# Fitting an antibody to the helices and strands of a fungal protein

A tyrosine on a target helix meets loops from both antibody chains, offering a ring to pack against and a hydroxyl for hydrogen bonding. It belongs to a ribosomal protein/NADH dehydrogenase domain-containing protein from sordariomyceta.

Target sequence: MSGKYAFTKALKEVRFLFCQTGEHSAATRSFVARAYPTMKKNNPQTPILLREAAGTLPKVYARYEFGVEKSQSLEGLSDKQIEDTVTTLVKNGA

Starting antibody Fv: VH: EVQLVESGGGLVQPGGSLRLSCATSGYTFTDYYIHWMRQAPGKGLEWVAGIYPGNSITSHNQRFMDRFTISVDKSTSTAYMQMNSLRAEDTAVYYCARYGSGGWYDLEKYKIVWGQGTLVTVSS VL: DIQMTQSPSSLSASVGDRVTITCRASQDVIALLNWYQQKPGKAPKLLIYYAAILASGVPSRFSGSGSGTDYTLTISSLQPEDFATYYCQQTRKTPYTFGQGTKVEIK

Predicted structure:
Amino acid sequence: MSGKYAFTKALKEVRFLFCQTGEHSAATRSFVARAYPTMKKNNPQTPILLREAAGTLPKVYARYEFGVEKSQSLEGLSDKQIEDTVTTLVKNGA
Amino acid sequence: EVQLVESGGGLVQPGGSLRLSCATSGYTFTDYYIHWMRQAPGKGLEWVAGIYPGNSITSHNQRFMDRFTISVDKSTSTAYMQMNSLRAEDTAVYYCARYGSGGWYDLEKYKIVWGQGTLVTVSS
Amino acid sequence: DIQMTQSPSSLSASVGDRVTITCRASQDVIALLNWYQQKPGKAPKLLIYYAAILASGVPSRFSGSGSGTDYTLTISSLQPEDFATYYCQQTRKTPYTFGQGTKVEIK
Repeated sequence: MSGKYAFTKALKEVRFLFCQTGEHSAATRSFVARAYPTMKKNNPQTPILLREAAGTLPKVYARYEFGVEKSQSLEGLSDKQIEDTVTTLVKNGA
Repeated sequence: EVQLVESGGGLVQPGGSLRLSCATSGYTFTDYYIHWMRQAPGKGLEWVAGIYPGNSITSHNQRFMDRFTISVDKSTSTAYMQMNSLRAEDTAVYYCARYGSGGWYDLEKYKIVWGQGTLVTVSS
Repeated sequence: DIQMTQSPSSLSASVGDRVTITCRASQDVIALLNWYQQKPGKAPKLLIYYAAILASGVPSRFSGSGSGTDYTLTISSLQPEDFATYYCQQTRKTPYTFGQGTKVEIK
């Protein structure tokens, strides 16, 4: 599996939580806008889910096989830091 | 099925007031943003305000903030826009729309759901 | 406020034509941009969100691209039902401003 955002086979889903209107979530929203088309193209069977709620801080969750779940705050991260954080979660496995 | 239905429009004199309603159904009201837009006859779209019903946090177009206020009633799953001190230039079709993605779902299934609009005419 | 300027304001085209509509923002909108289609007497309909993601149920002849301040809606082969007015909207920063619209008419 080569190419940008080729997910580890252990990954069952990835989820993004953020605020639609808050500046603290703007970078995460932009990352989703930029990265989602490639993620979905390269991983068409893996759910990529999102939830928007006012007042929530941005966060990413990865669920893996055998019920293992990891999450990371995206608050205060630059676009590059968000990409690196998400890449680690979706490529490296539980 | 997700539906948003605006009502409360009509003819009002300059300086008058109206309250618009946006009745929603088919989804969890508190989980999605509702935005209000307007469109004057023959003109383009203009964003007026938005609200997140779960905690009533609002955002506003400063052009309208002194005359228009928005609110929700969670028990009836209805959003409201109170319009005061109306002027002829406020004549427009007013829309509410559900934006964002409450609950977890795939972005490929994302939709923005608009109501059909309610006409407000401000004229003597 | 972030100003959104569409080009052209109107165009005439034939069924089967490739149509390109542009939207320029006065500030970087970081791909937080939607495209809508509106037919007379109807509410707008979402076509593209986040600059490039096709909304559910929208035909694949519609596509979006762009970054920074410059964004494009493309219709690869215009169909009779595509004659409408098209709007972009930025959702980066309140107020969430729309472009002035581009009317696509039959030639």

All structures and binding outcomes here are computed, not measured. Antibody residues carry a VH or VL label and are numbered sequentially along each chain; unlabelled residues belong to the target.

## VH N55F / VL R92Y

Can aromatic rings replace two polar side chains?

Prediction: The pair is expected to reduce affinity. VH Phe55 rests against Ala54 without the asparagine's hydrogen bond to its backbone, while VL Tyr92 trades a salt bridge with Glu23 for contact with Ala26. Packing against alanines seems poor compensation, though either mutation could be responsible.

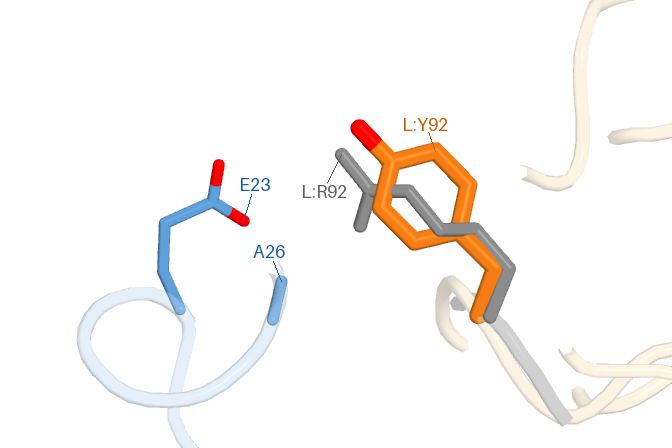
VL R92Y near Glu23 and Ala26, with the old side chain gray, the new one orange and target residues blue. These views use one predicted model apiece and draw its polar contacts as dashes; the text counts only contacts that most of the models share.

## VL Y50N

Does VL position 50 need its ring?

Prediction: The mutation is predicted to be neutral. Tyrosine touches Val32 and Ala33 on the helix, while asparagine reaches only Ala33, so the extra contact looks dispensable. The starting design remains the current lead.

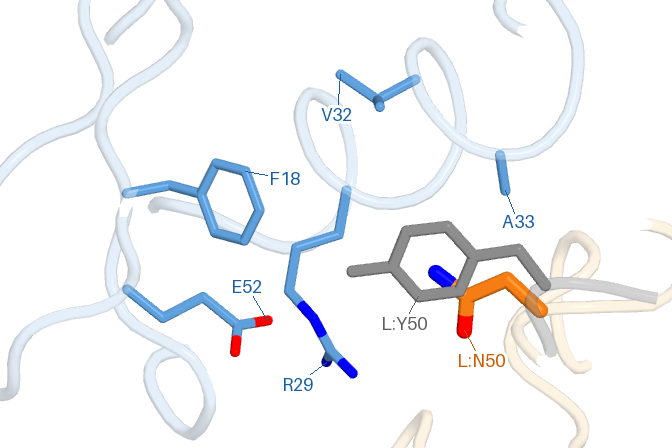
VL Y50N among Phe18, Arg29, Val32, Ala33 and Glu52.

## VL I53L / VL R92H

What about leucine in CDR-L2 and histidine in CDR-L3?

Prediction: Predicted affinity decreases sharply. VL Leu53 only grazes Tyr36 and Pro37, where isoleucine packed. VL His92 gains a backbone hydrogen bond to Arg29 but lacks the Glu23 salt bridge, and VL Thr91 loses its bonds to Arg29. Both replacements of VL Arg92 accompany setbacks, suggesting its charge matters, though neither isolates it.

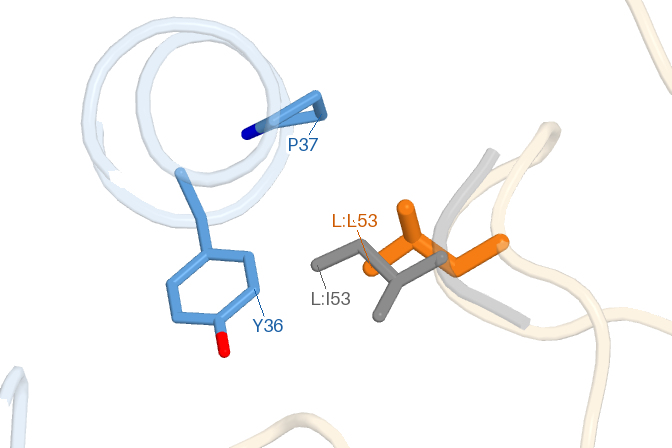
VL I53L beside Tyr36 and Pro37.

## VH L107V / VL Y96W

How does a smaller CDR-H3 residue combine with a larger CDR-L3 ring?

Prediction: This candidate is expected to enhance affinity and becomes the current lead. VH Val107 keeps leucine's contacts with Tyr36 and Leu50, adds Val32 and Ile48, and forms a backbone hydrogen bond with Ile48. Valine favors extended backbones, which may help the loop lie along this strand. VL Trp96 covers Gln20 as well as Thr21, so either mutation could contribute.

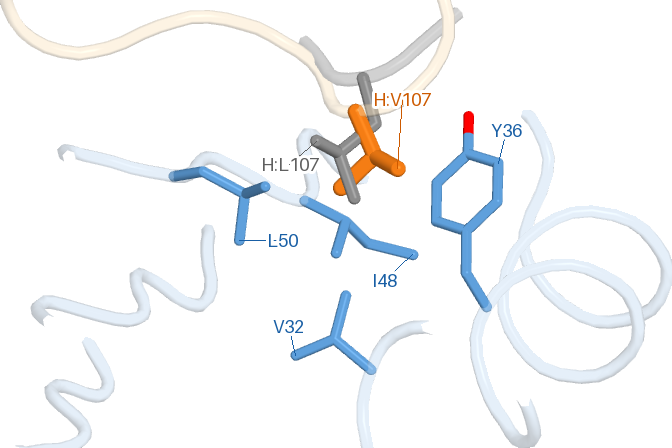
VH L107V with Val32, Tyr36, Ile48 and Leu50.

## VH S101I / VL L32I

What does a new isoleucine in each chain do?

Prediction: The combination is predicted to be strongly deleterious. VH position 101 loses its faint contact with Glu52, while VL Ile32 touches Arg29 and Ser30 as leucine did. These contacts do not explain so large a drop.

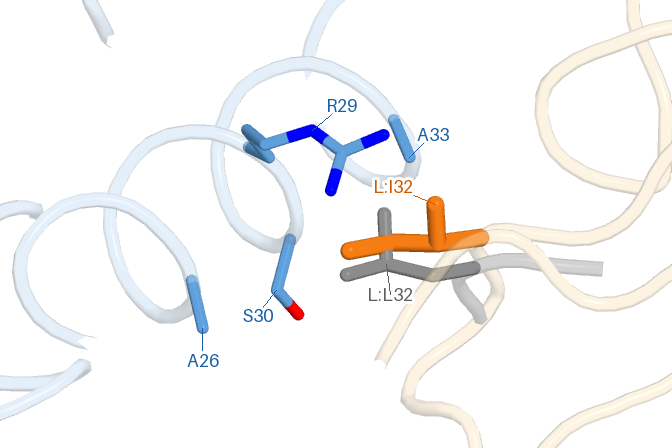
VL L32I near Ala26, Arg29, Ser30 and Ala33.

## VH S56G / VH G103S

What if CDR-H2 gains a glycine and CDR-H3 gives one up?

Prediction: Predicted affinity decreases. VH position 56 makes no lasting contact either way, and VH position 103 still skims Leu50 and Arg51. Nearby backbone bonds to Arg51 and Glu52 appear while VH Val107 leaves Val32, so the cause is unclear.

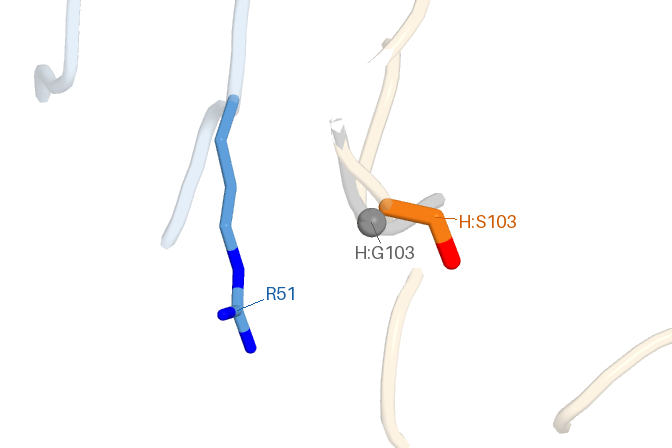
VH G103S beside Arg51.

## VH Y99L / VH D106S

Can CDR-H3 shed a ring and a negative charge?

Prediction: Predicted affinity holds steady, and the current lead stays. VH position 99 bonds to Gln20 through its backbone, which leucine preserves. VH Ser106 brushes Ile48 and Leu49, giving up aspartate's Tyr36 hydrogen bond and Lys40 salt bridge. Those polar links may be worth little overall.

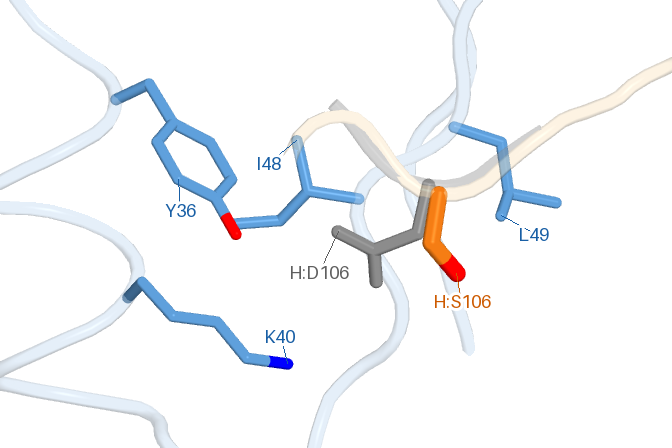
VH D106S with Tyr36, Lys40, Ile48 and Leu49.

## VL L32Y

Does tyrosine suit the spot facing Arg29 and Ser30?

Prediction: It is expected to reduce affinity greatly. Tyrosine retains leucine's contacts, reaches Ala33 and bonds to the Arg29 backbone. However, VH loses contacts with Ala53 and Val32, along with the Lys40 salt bridge. The larger ring may shift how the whole antibody sits.

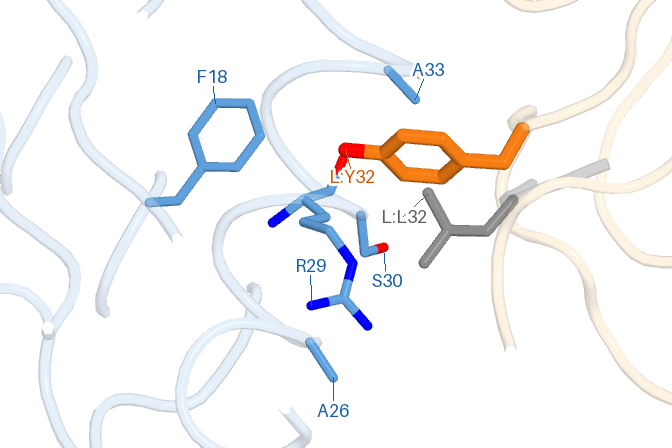
VL L32Y among Phe18, Ala26, Arg29, Ser30 and Ala33.

## VL I30T / VL L32P

How does CDR-L1 respond to threonine and proline?

Prediction: Predicted affinity decreases steeply. VL Thr30 touches Arg29 in place of isoleucine's hold on Ala26 and Ser30, and VL Pro32 has no stable contact. VH also loses hydrogen bonds to Ile48 and Tyr36. Proline may distort the loop, but its effect is not isolated.

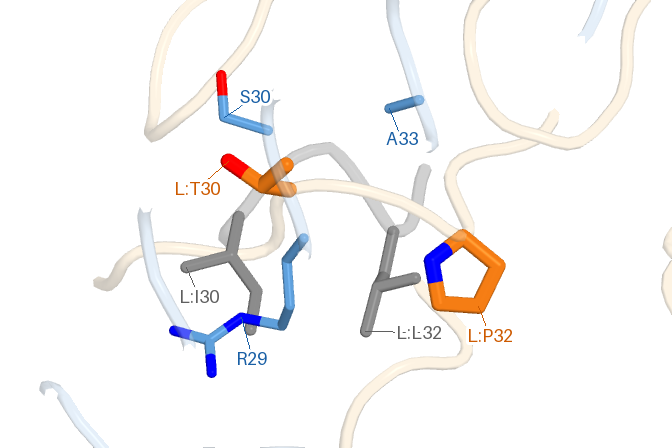
VL I30T / VL L32P near Arg29, Ser30 and Ala33, with the previous binder overlaid on the new pose.

## VL L32R

Is a positive charge welcome at VL position 32?

Prediction: Arginine is predicted to be strongly deleterious. The candidate has no reliably modelled binding arrangement, so its contacts cannot be read. Leucine lay against Arg29, making charge repulsion or crowding plausible.

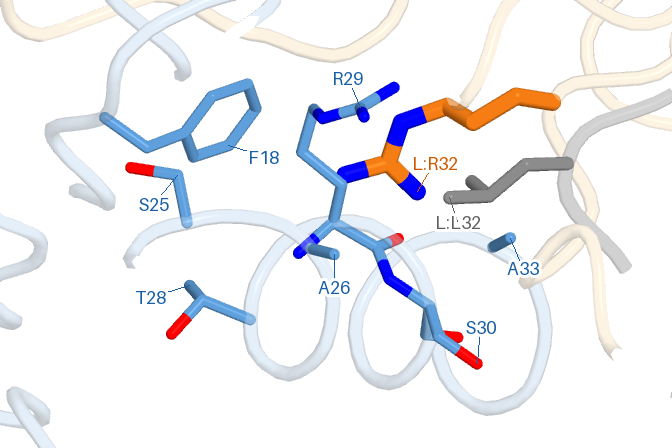
VL L32R overlaid on the earlier design's pose, with Phe18, Ala26, Arg29, Ser30 and Ala33 among the residues drawn.

## VH D106K

What happens when the charge at VH position 106 is reversed?

Prediction: Predicted affinity increases, making this the current lead. Lysine gives up aspartate's links to Tyr36 and Lys40 and lies against Leu49. Its long hydrocarbon stem probably suits that nonpolar strand residue, which the shorter serine hardly reached. A modelled salt bridge is not always worth keeping.

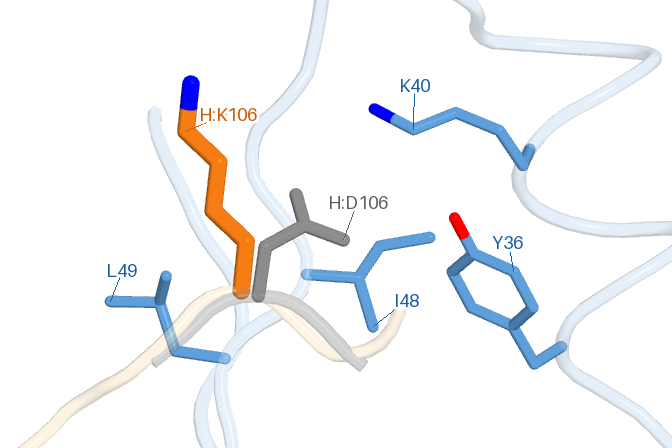
VH D106K with Tyr36, Lys40, Ile48 and Leu49.

## VH Y33F / VH V107I

Do two conservative substitutions matter?

Prediction: Together they are expected to reduce affinity. VH Ile107 preserves valine's contacts. VH Phe33 keeps the ring packing but, lacking a hydroxyl, loses hydrogen bonds to the Gln20 and Ala54 backbones. That loss is the likelier cause, though it is not tested alone.

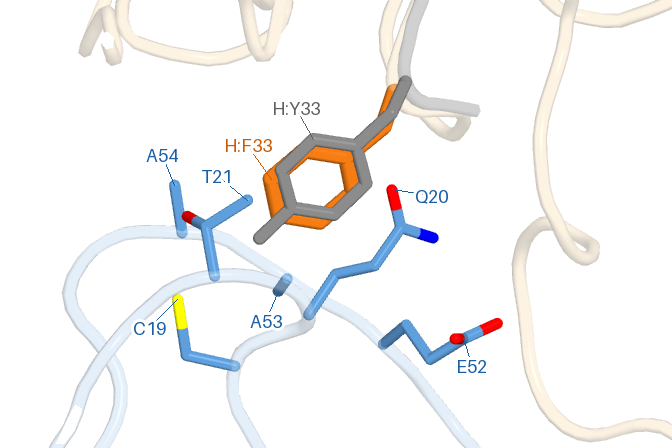
VH Y33F among Cys19, Gln20, Thr21, Glu52, Ala53 and Ala54.

## VH S101G / VH K111S

What comes of trimming two CDR-H3 side chains?

Prediction: The pair is predicted to be beneficial and joins the current lead. VH Gly101 retains a backbone hydrogen bond to Glu52 but loses serine's Leu50 contact and its pairing with the Glu52 backbone. VH Tyr105 now packs against both residues and hydrogen-bonds to Glu52. Glycine may let the loop resettle, although VH position 111, without steady contact before or after, could act indirectly.

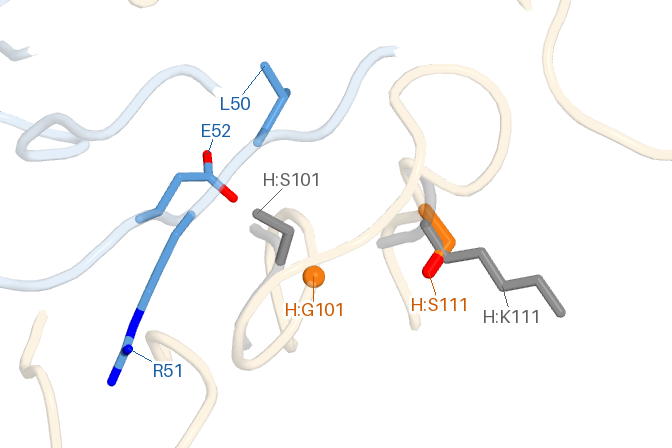
VH S101G / VH K111S with Leu50, Arg51 and Glu52.

## VH Y105F

Does the hydroxyl of VH Tyr105 count?

Prediction: Removing it is predicted to be neutral. Phenylalanine loses the Glu52 hydrogen bond but keeps the packing and the backbone bond with Leu50. The current lead retains tyrosine.

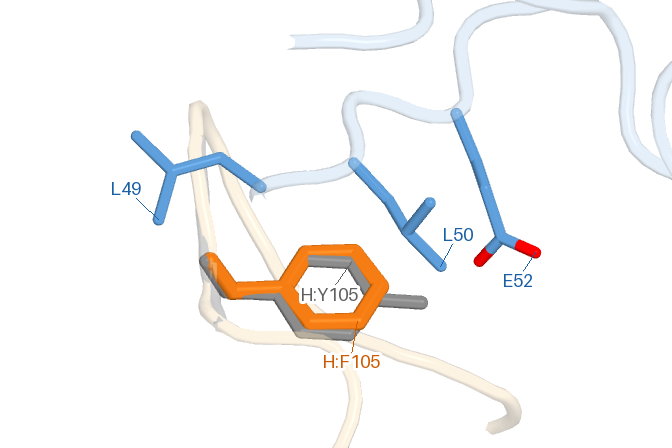
VH Y105F beside Leu49, Leu50 and Glu52.

## VH Y105M

Can flexible methionine stand in for that ring?

Prediction: Affinity is expected to stay about the same, leaving the current lead in place. The ring's contacts with Leu50 and Glu52 disappear, but the backbone bond with Leu50 survives. New contacts from neighboring loop residues may compensate.

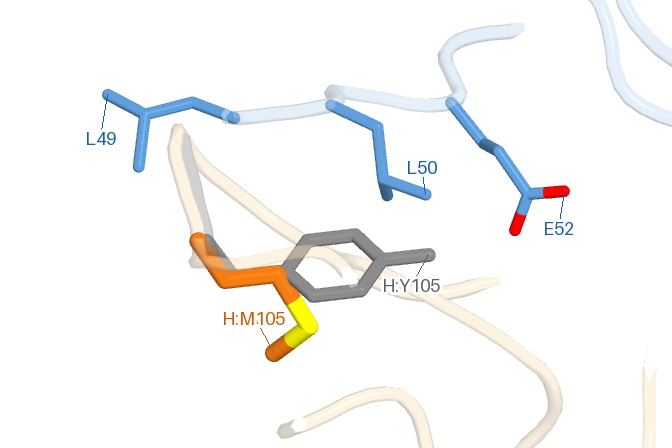
VH Y105M beside Leu49, Leu50 and Glu52.

## VH V107L / VL L32F

What if leucine returns to CDR-H3 while CDR-L1 takes phenylalanine?

Prediction: This candidate is predicted to be deleterious. VH Leu107 gains a backbone bond to Tyr36 but loses valine's packing and backbone pairing with Ile48. VL Phe32 keeps leucine's contacts, yet VL Ile30 loses its Ala26 contact and Ser30 hydrogen bond. Either disturbance could explain the result.

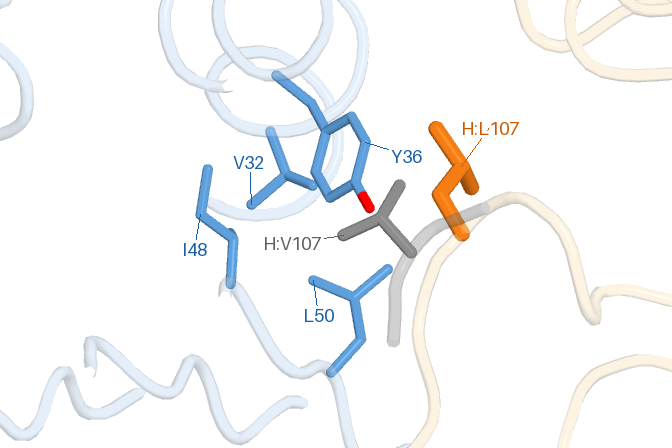
VH V107L with Val32, Tyr36, Ile48 and Leu50.

## VH Y105L / VH E108D

How do leucine and a shorter acid fare in CDR-H3?

Prediction: Predicted affinity is essentially unchanged, and neither mutation is kept. VH Leu105 loses the ring's contacts but maintains the Leu50 backbone bond. VH Asp108 hydrogen-bonds to Tyr36 as glutamate did, and also packs against it. Preserving those bonds may be enough.

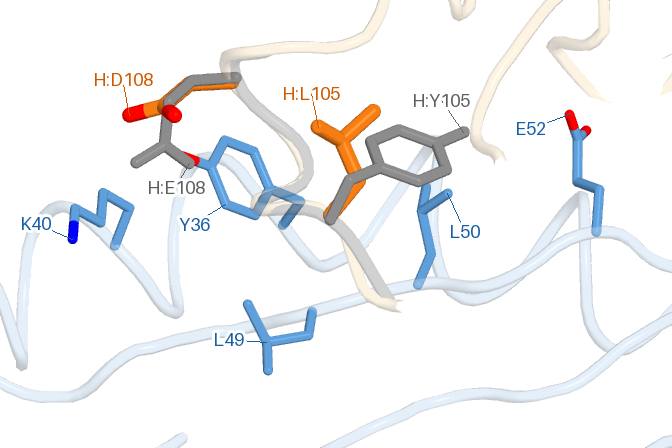
VH Y105L / VH E108D with Tyr36, Lys40, Leu49, Leu50 and Glu52.

## What the predictions favor

The best design carries VH S101G/D106K/L107V/K111S and VL Y96W. Its predicted affinity is far above that of the start, and its interface is confidently modelled.

Final sequence: VH: EVQLVESGGGLVQPGGSLRLSCATSGYTFTDYYIHWMRQAPGKGLEWVAGIYPGNSITSHNQRFMDRFTISVDKSTSTAYMQMNSLRAEDTAVYYCARYGGGGWYKVEKYSIVWGQGTLVTVSS VL: DIQMTQSPSSLSASVGDRVTITCRASQDVIALLNWYQQKPGKAPKLLIYYAAILASGVPSRFSGSGSGTDYTLTISSLQPEDFATYYCQQTRKTPWTFGQGTKVEIK

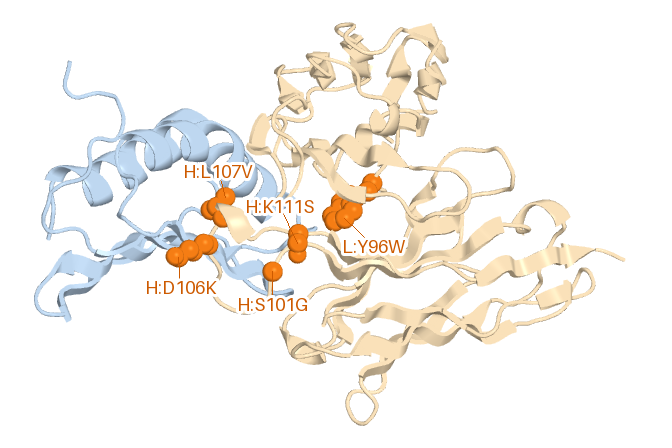
The final complex, with the target pale blue, the binder pale orange and side chains changed from the start as orange spheres.

Along the target's strand, the predictions favor a CDR-H3 that pairs its backbone with Ile48 and Leu50. VH Trp104, never mutated, supplies broad packing. Lysine is favored at VH 106, while valine at VH 107 and glycine at VH 101 each arrive with a partner mutation. VH 105 accepts aromatic or aliphatic side chains, and either acid at VH 108 reaches Tyr36.

Around Gln20, Thr21 and Ala54, the favored design combines rings and hydrogen bonds through VH Tyr33, VH Asn55 and VL Trp96. On the helical side, it keeps aliphatic VL Ile30 and VL Leu32, with VL Arg92 facing Glu23.

The clearest predicted liability is replacing VL Leu32: tyrosine and arginine are each strongly deleterious alone, and every paired substitution there also fares worse. With less certainty, the predictions discourage removing the polar groups of VH Tyr33, VH Asn55 and VL Arg92.